# Substitutions in a minibinder against a Curtobacterium immunity protein

The target was a contact-dependent growth inhibition system immunity protein from Curtobacterium.

Target sequence: MESSPPYPAFDSLMGGAFNQDWRDEWTSVDEVLSEAPADHPATRSALLSELLRIRETCSEADVVDLLESMGSGFRPEIDAHLNALGWVDRLVDRINALDATHE

Starting minibinder sequence: SAAELRRVLERPVFALTVKVRGVRFVIYLVRDPDNILRVFYHVEGSDEVKELPIRVPATLPKEAYYAAKRELRELLQ

This is the structural model for those sequences.
Amino acid sequence: MESSPPYPAFDSLMGGAFNQDWRDEWTSVDEVLSEAPADHPATRSALLSELLRIRETCSEADVVDLLESMGSGFRPEIDAHLNALGWVDRLVDRINALDATHE
Amino acid sequence: SAAELRRVLERPVFALTVKVRGVRFVIYLVRDPDNILRVFYHVEGSDEVKELPIRVPATLPKEAYYAAKRELRELLQ
Repeated sequence: MESSPPYPAFDSLMGGAFNQDWRDEWTSVDEVLSEAPADHPATRSALLSELLRIRETCSEADVVDLLESMGSGFRPEIDAHLNALGWVDRLVDRINALDATHE
Repeated sequence: SAAELRRVLERPVFALTVKVRGVRFVIYLVRDPDNILRVFYHVEGSDEVKELPIRVPATLPKEAYYAAKRELRELLQ
């Protein structure tokens, strides 16, 4: 299996905050996104850089594989009604919105 | 000392807010020169930063968060 370049900030969000048991602690996708990265500009900057690279270089299937490799409990089609690339786009939009309010 | 600890945390590799048993923690991952992550935390709103006994390779930040949540869950018993 070809190893993809590491996306450590995306890995942290999807495998750490959206871990397999994330629904035990968080009530919604929006709650996680509004809280986990909100006060952490260095993490948001790394996330944005990684997500833009993913959008430029990865297919839908590649992003599905990334999410599986991260051990995430988040499934884009079920939890957000988006395909995997749509989830990447949603995260980019969310980070930009957070950056506008957390200067 | 607490001051030295805060200097270490000025440049965390990744920080996230997580919830464990309804309590919000800020978890900091700090990469040492050997490319190993050390893990620090405080309760949201607290100035008291503590280190968890966790060491993982810097290529596996999700494992650092997973171990941190497990340690914090035990502390909250």

All structures and binding outcomes described here were computed, and none was measured.

## 1. L9R

L9, in the binder's first helix, had no steady contact with the target. Predicted affinity was essentially unchanged with arginine, and the starting design remained the running best. R9 found no stable partner either, which probably explains the indifference.

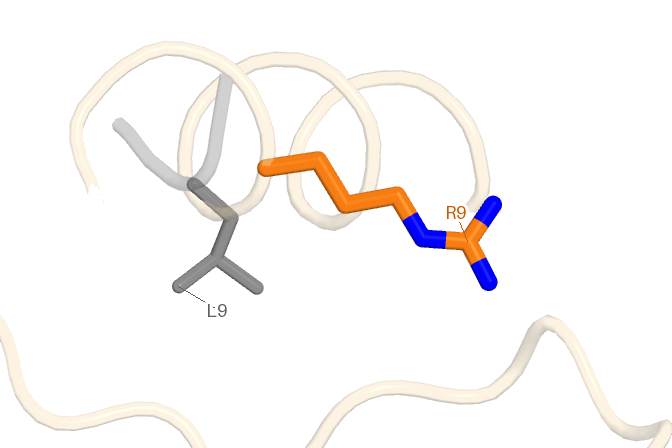
L9R, with the old side chain gray and the new one orange; target residues, blue in other close-ups, are too distant to appear. The close-ups each come from a single predicted structure, whose polar contacts are dashed; the text follows the consensus of the predictions, so the two can differ.

## 2. F14L and E44K

In the binder's first strand, F14 rested against target P8 and A9, while loop residue E44 lay near the like charge of target D39. The variant came out ahead in the prediction and became the running best. L14 contacted target A9, S12 and T43, and K44 formed a salt bridge with D39. Turning repulsion into attraction plausibly helped, although neither substitution was tested alone.

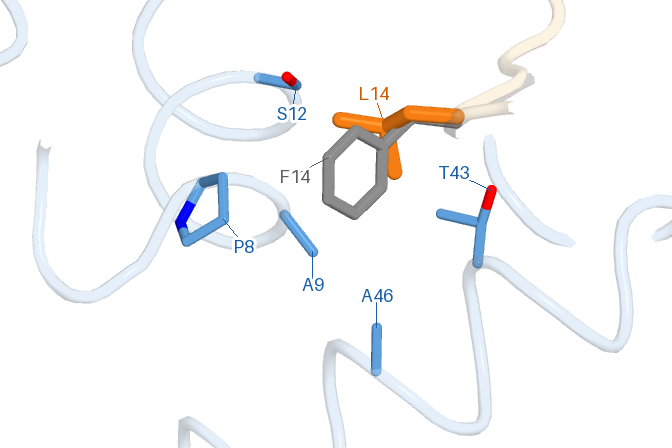
F14L with target P8, A9, S12, T43 and A46.

## 3. P12A

P12 sat in the loop before the binder's first strand, without a lasting target contact. Predicted affinity rose, and the substitution was kept. A12 made no steady contact either, so the contacts did not explain the gain. Removing proline's backbone constraint may have let the neighboring strand settle more favorably.

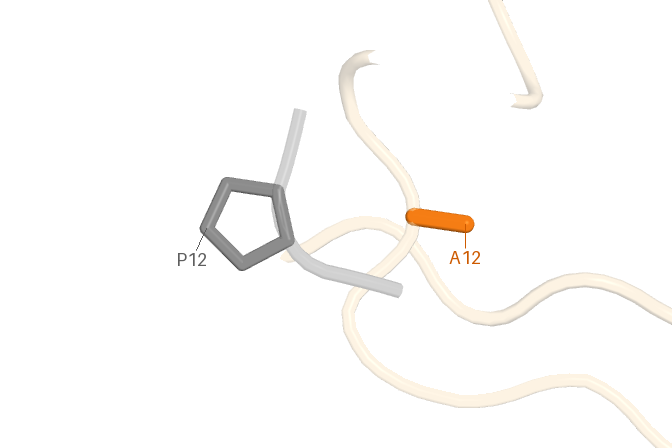
P12A, with the old binder overlaid on the new pose and no target residue near enough to draw.

## 4. L29F and Y65H

L29, in the binder's second strand, only grazed target S12, while Y65, in its second helix, lay against target S12 and G16. The pair was expected to reduce affinity and was dropped. F29 remained marginal, and H65 hydrogen-bonded to S12 and contacted G16 and A17. Binder K62, however, lost its salt bridge to target D11. The new polar bonds may not have compensated for such losses.

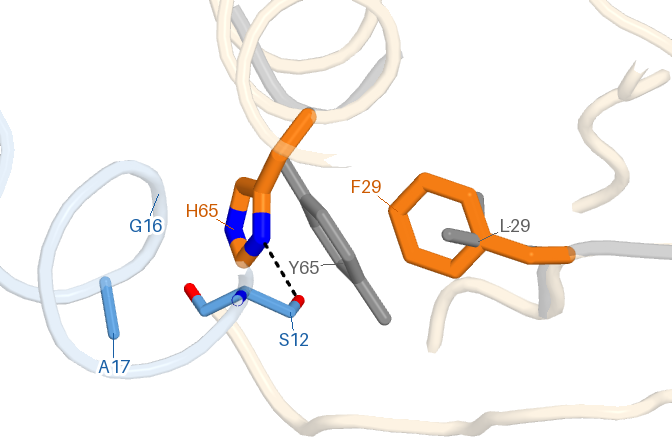
Y65H and L29F with target S12, G16 and A17.

## 5. A15H and R24H

Binder A15, in the first strand, touched target H40 and bonded through its backbone to T43. R24, in the second strand, formed salt bridges with target E31 and E35. Predicted affinity fell sharply, and the running best stood. H15 added a hydrogen bond to H40, but H24 lost both bridges. Mostly neutral histidine probably suited these glutamates poorly, although added bulk at position 15 could also have mattered.

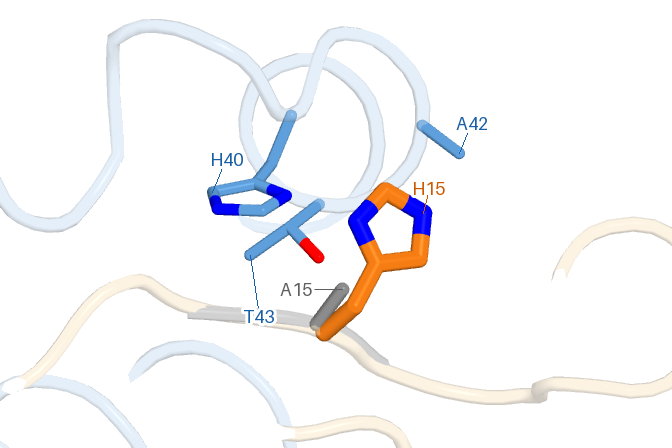
A15H with target H40, A42 and T43.

## 6. L9R and Y66Q

Neither L9 nor Y66, in the binder's first and second helices, engaged the target steadily. Together the substitutions were expected to enhance affinity, and both were carried forward. The R9 backbone hydrogen-bonded to target H40, and Q66 bonded to the backbone of target G15. Because L9R alone had been neutral, the glutamine amide was the likelier contributor, though that comparison involved an earlier design.

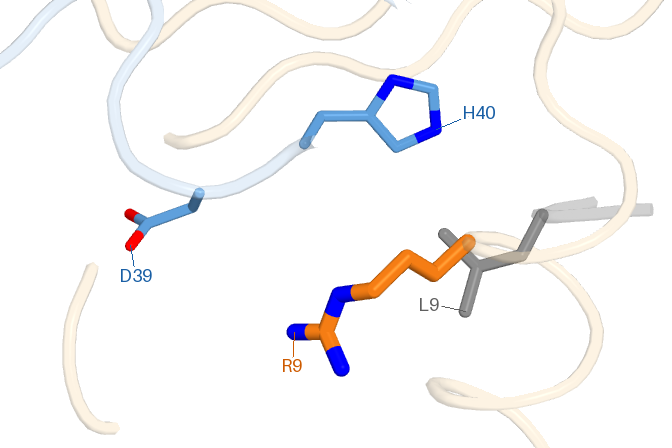
L9R with target D39 and H40.

## 7. T17K

T17, in the binder's first strand, lay against target A36, paired with it backbone to backbone, and hydrogen-bonded to the backbone of target E35. Lysine came out far behind in the prediction and was discarded. K17 kept the A36 backbone bond and leaned on E35, while binder K44 switched its salt bridge from target D39 to E35 and binder L16 lost target P37. The long, charged side chain apparently disturbed its neighbors despite the acidic surroundings.

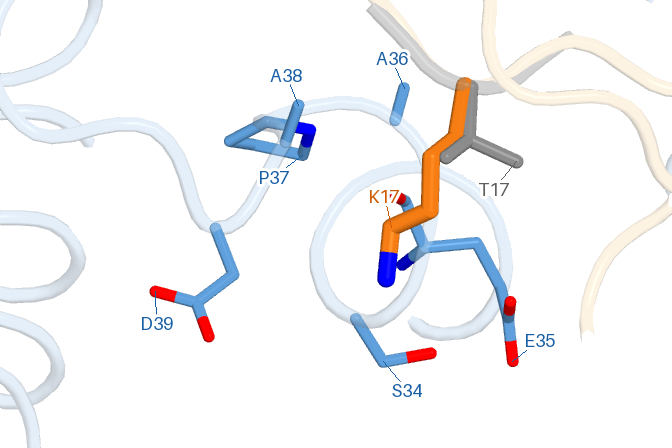
T17K with target residues S34 through D39.

## 8. R73K

R73, in the binder's second helix, formed a salt bridge with target E25. The prediction was about level with the running best, so arginine stayed. K73 had no steady target contact, suggesting that this bridge contributed little.

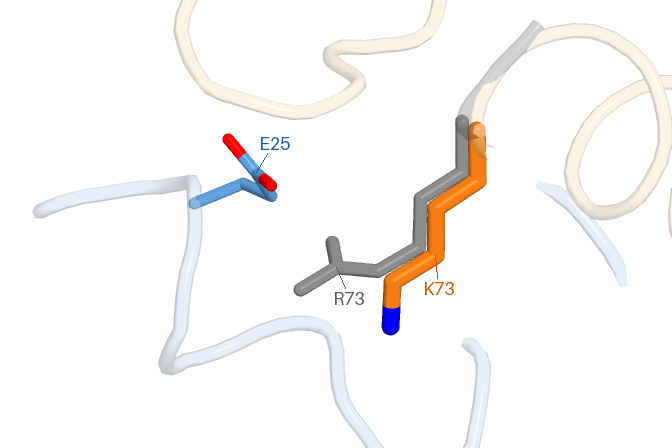
R73K with target E25.

## 9. R9D and P61L

Binder R9 bonded through its backbone to target H40, and P61, in the second helix, touched target P8. Predicted affinity held steady, and neither substitution was adopted. D9 and L61 preserved those contacts. The charge reversal was probably tolerated because position 9 interacted through its main chain.

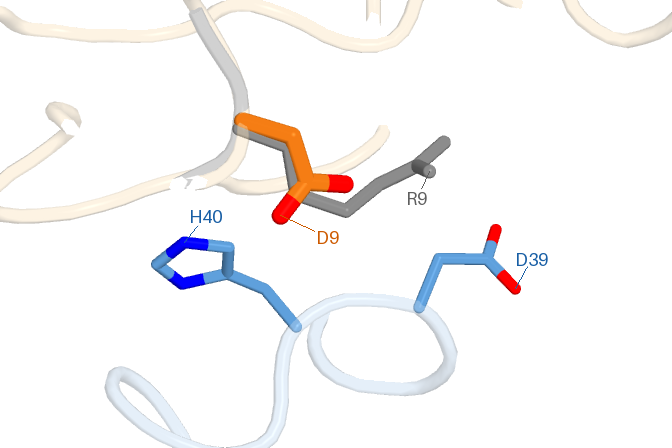
R9D with target D39 and H40.

## 10. V20F and L60E

Binder V20, in the first strand, and loop residue L60 only brushed target E25 and E2, respectively. The variant came out behind in the prediction and was set aside. Both new residues remained peripheral, while binder K62 and K69 lost hydrogen bonds to the target. An indirect disturbance was possible, but the contacts identified no clear cause.

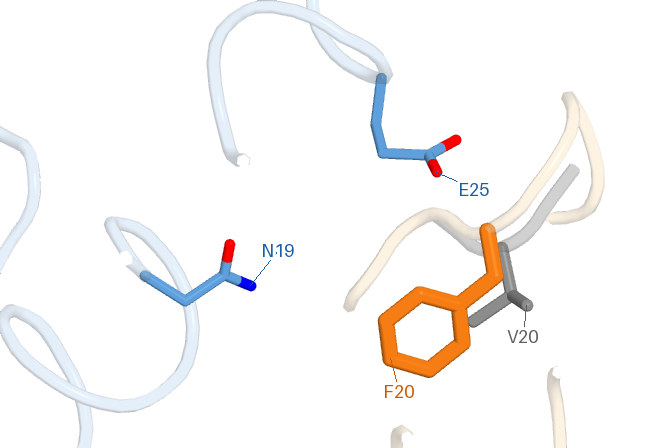
V20F with target N19 and E25.

## 11. T17G and K62R

Binder T17 bonded to the backbones of target E35 and A36. K62, in the second helix, lay against target D11, G15 and M70 and formed a salt bridge with D11. Predicted affinity scarcely moved, leaving the running best in place. G17 retained the A36 backbone bond, and R62 retained the packing and the bridge. This suggested that position 17 worked mainly through its backbone and that position 62 accepted either long, positive side chain.

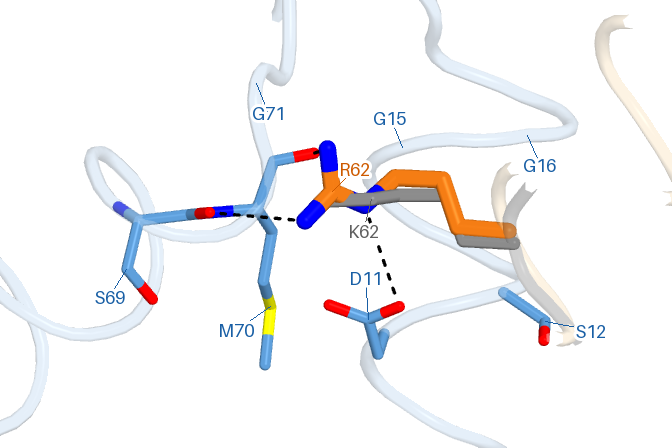
K62R with target D11, G15, S69, M70 and their neighbors.

## 12. A15Q and T59R

Binder A15 contacted target H40 and T43, and loop residue T59 rested on target S4. The pair was expected to reduce affinity greatly and was not kept. Q15 preserved alanine's contacts and R59 gained a salt bridge with target E2, but binder L14 lost target T43 and binder L16 lost target S12 and P37. As in variant 5, a larger residue at position 15 may have displaced the strand, although neither variant isolated that change.

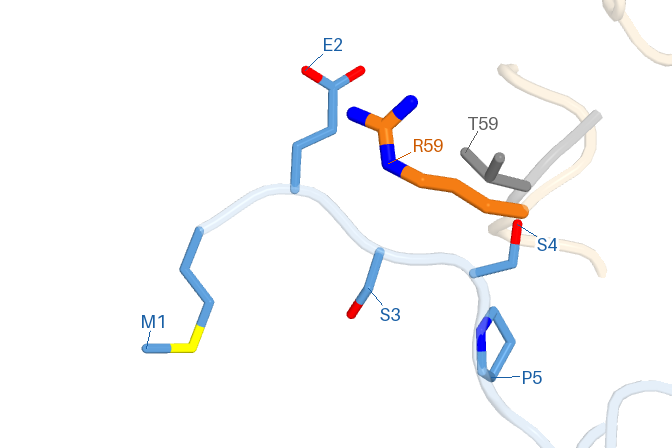
T59R with target residues M1 through P5.

## 13. T59V

Binder T59, which touched target S4, was next replaced alone. The prediction showed no appreciable difference, and threonine was retained. The similarly shaped valine made the same contact, implying that the hydroxyl group was dispensable.

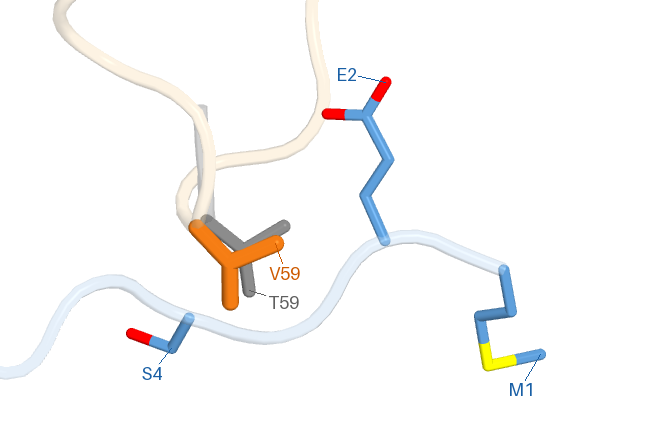
T59V with target M1, E2 and S4.

## 14. A12G and K19N

Binder A12 grazed target H40. K19, in the first strand, lay along target E25 and W26, bonded to the E25 backbone and formed a salt bridge with E31. Predicted affinity fell, and both substitutions were dropped. N19 kept all but the bridge, G12 stayed marginal, and binder G22 lost its backbone bond to E25. The shorter, uncharged asparagine or a more flexible glycine loop could have been responsible.

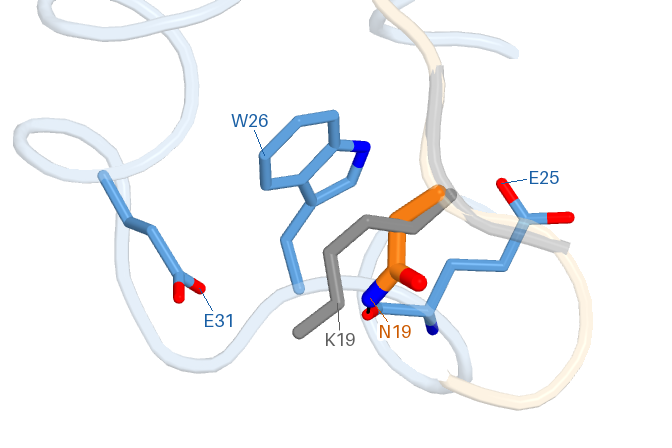
K19N with target E25, W26 and E31.

## 15. P61L and K69I

In the binder's second helix, P61 touched target P8, and K69 hydrogen-bonded to target N19 and the G16 backbone. Predicted affinity rose, making this variant the running best. L61 made only glancing contact, while I69 settled against G16. Binder L16 gained target L13 and binder R73 bridged to target D21, although binder K19 lost its bridge to target E31.

Since P61L had appeared in neutral variant 9, K69I was the more probable contributor. A nonpolar side chain may fit well over the surface that glycine leaves open.

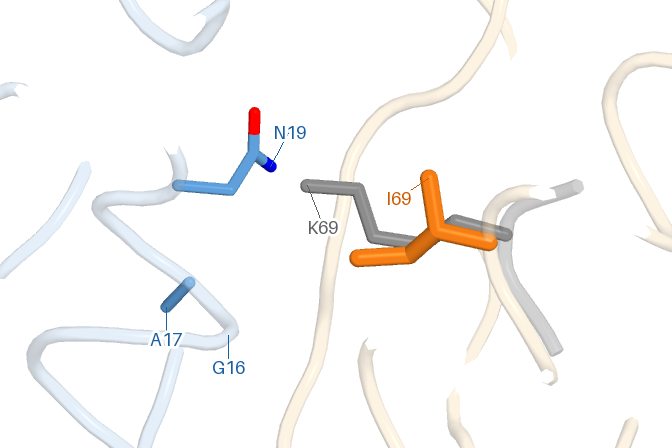
K69I with target G16, A17 and N19.

## 16. V20K and K62Y

Binder V20 scarcely reached target E25, whereas K62 engaged target D11, S12, G15, S69 and M70. The variant came out far behind in the prediction and was rejected. K20 rested on E25, but Y62 contacted only target P5 and D11, without a salt bridge. Losing lysine's network was the likeliest cause, though binder G22 also lost its bond to E25.

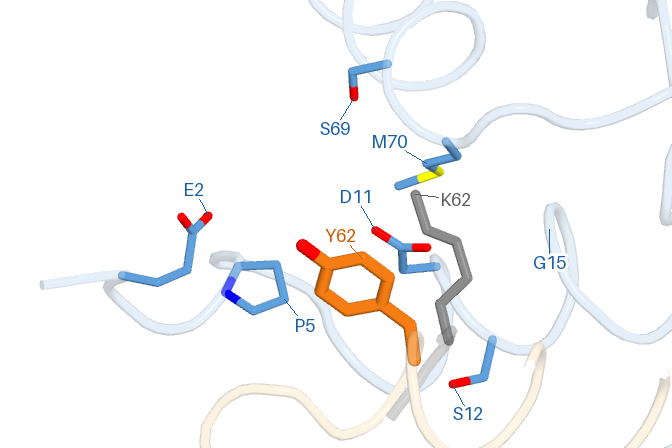
K62Y with target P5, D11, G15, M70 and nearby residues.

## 17. L16H and K62W

L16, in the binder's first strand, nestled among target S12, L13, A36 and P37, and K62 held its network around target D11. Predicted affinity fell steeply, so the running best was unchanged. H16 formed hydrogen bonds to target A9, S12 and A36 but stopped packing against A36 and P37. W62 touched only target P5. A polar ring in a largely nonpolar pocket and another aromatic residue at position 62 may both have been costly.

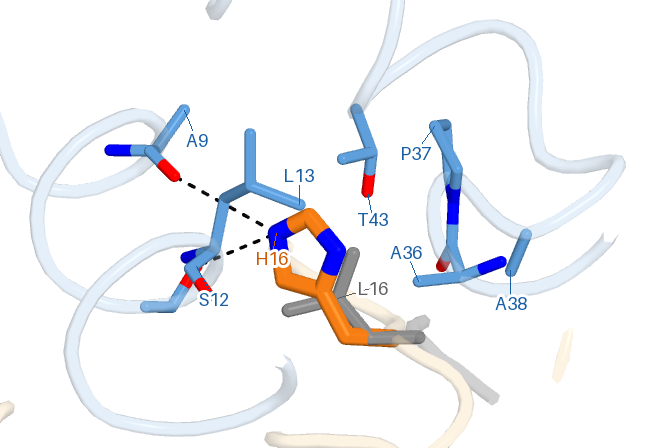
L16H with target A9, S12, L13, A36, P37, A38 and T43.

## 18. T17V and K44H

Binder T17 paired with the backbone of target A36, and K44 formed a salt bridge with target D39. The substitutions were expected to leave affinity about the same and were not adopted. V17 kept the backbone bond and also touched target E35, while H44 hydrogen-bonded to D39. Avoiding a negative charge at position 44 may therefore have mattered more than supplying a positive one.

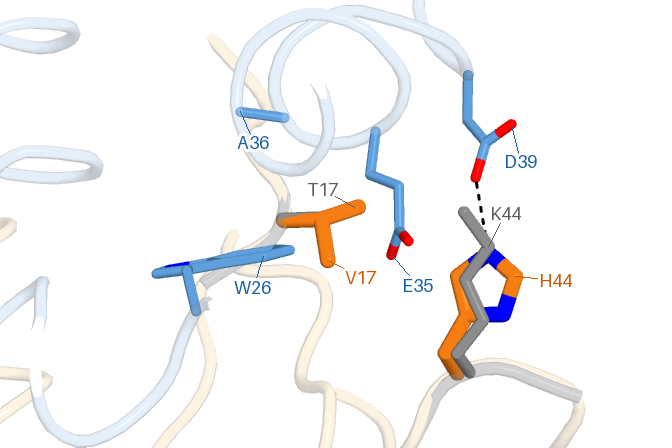
T17V and K44H with target W26, E35, A36 and D39.

## Final design and target preferences

Variant 15 was the best design overall, with predicted affinity far above that of the start. It carried L9R, P12A, F14L, E44K, P61L, Y66Q and K69I, and its interface was modelled with confidence.

Final sequence: SAAELRRVRERAVLALTVKVRGVRFVIYLVRDPDNILRVFYHVKGSDEVKELPIRVPATLLKEAYQAAIRELRELLQ

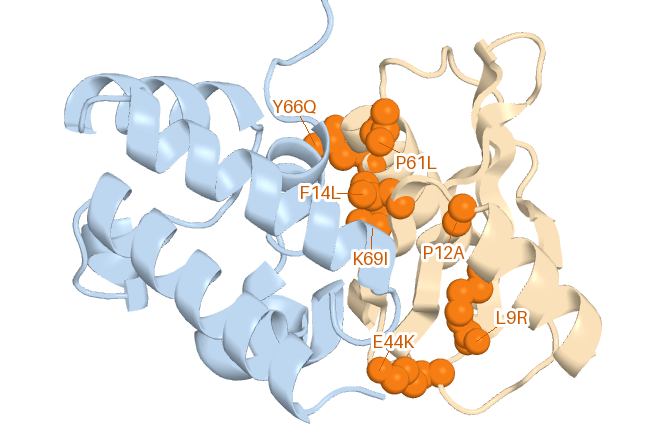
The final complex, with the target pale blue, the binder pale orange and side chains that differ from the start as orange spheres.

The predictions favored an interface carried by the binder's first strand and second helix. Along the strand, they favored leucine at 14, a small residue at 15, and leucine at 16 against target L13, A36 and P37. Position 17 accepted glycine, threonine or valine, each preserving the backbone bond to target A36. On the helix, they favored a long, positive side chain at 62 beside target D11, tyrosine at 65, glutamine at 66 facing target G15, and isoleucine at 69 over target G16. Around this core, the preferred binder had A12, K19 along target E25 and W26, R24 facing target E31 and E35, and a hydrogen-bond donor or positive charge at 44 near target D39.

The predictions argued against bulk at binder position 15, a polar ring at 16, lysine at 17, loss of charge at 24, an acid at 44 and aromatic residues at 62. Most of these preferences were inferred from paired substitutions, and added hydrogen bonds or salt bridges did not by themselves ensure higher predicted affinity.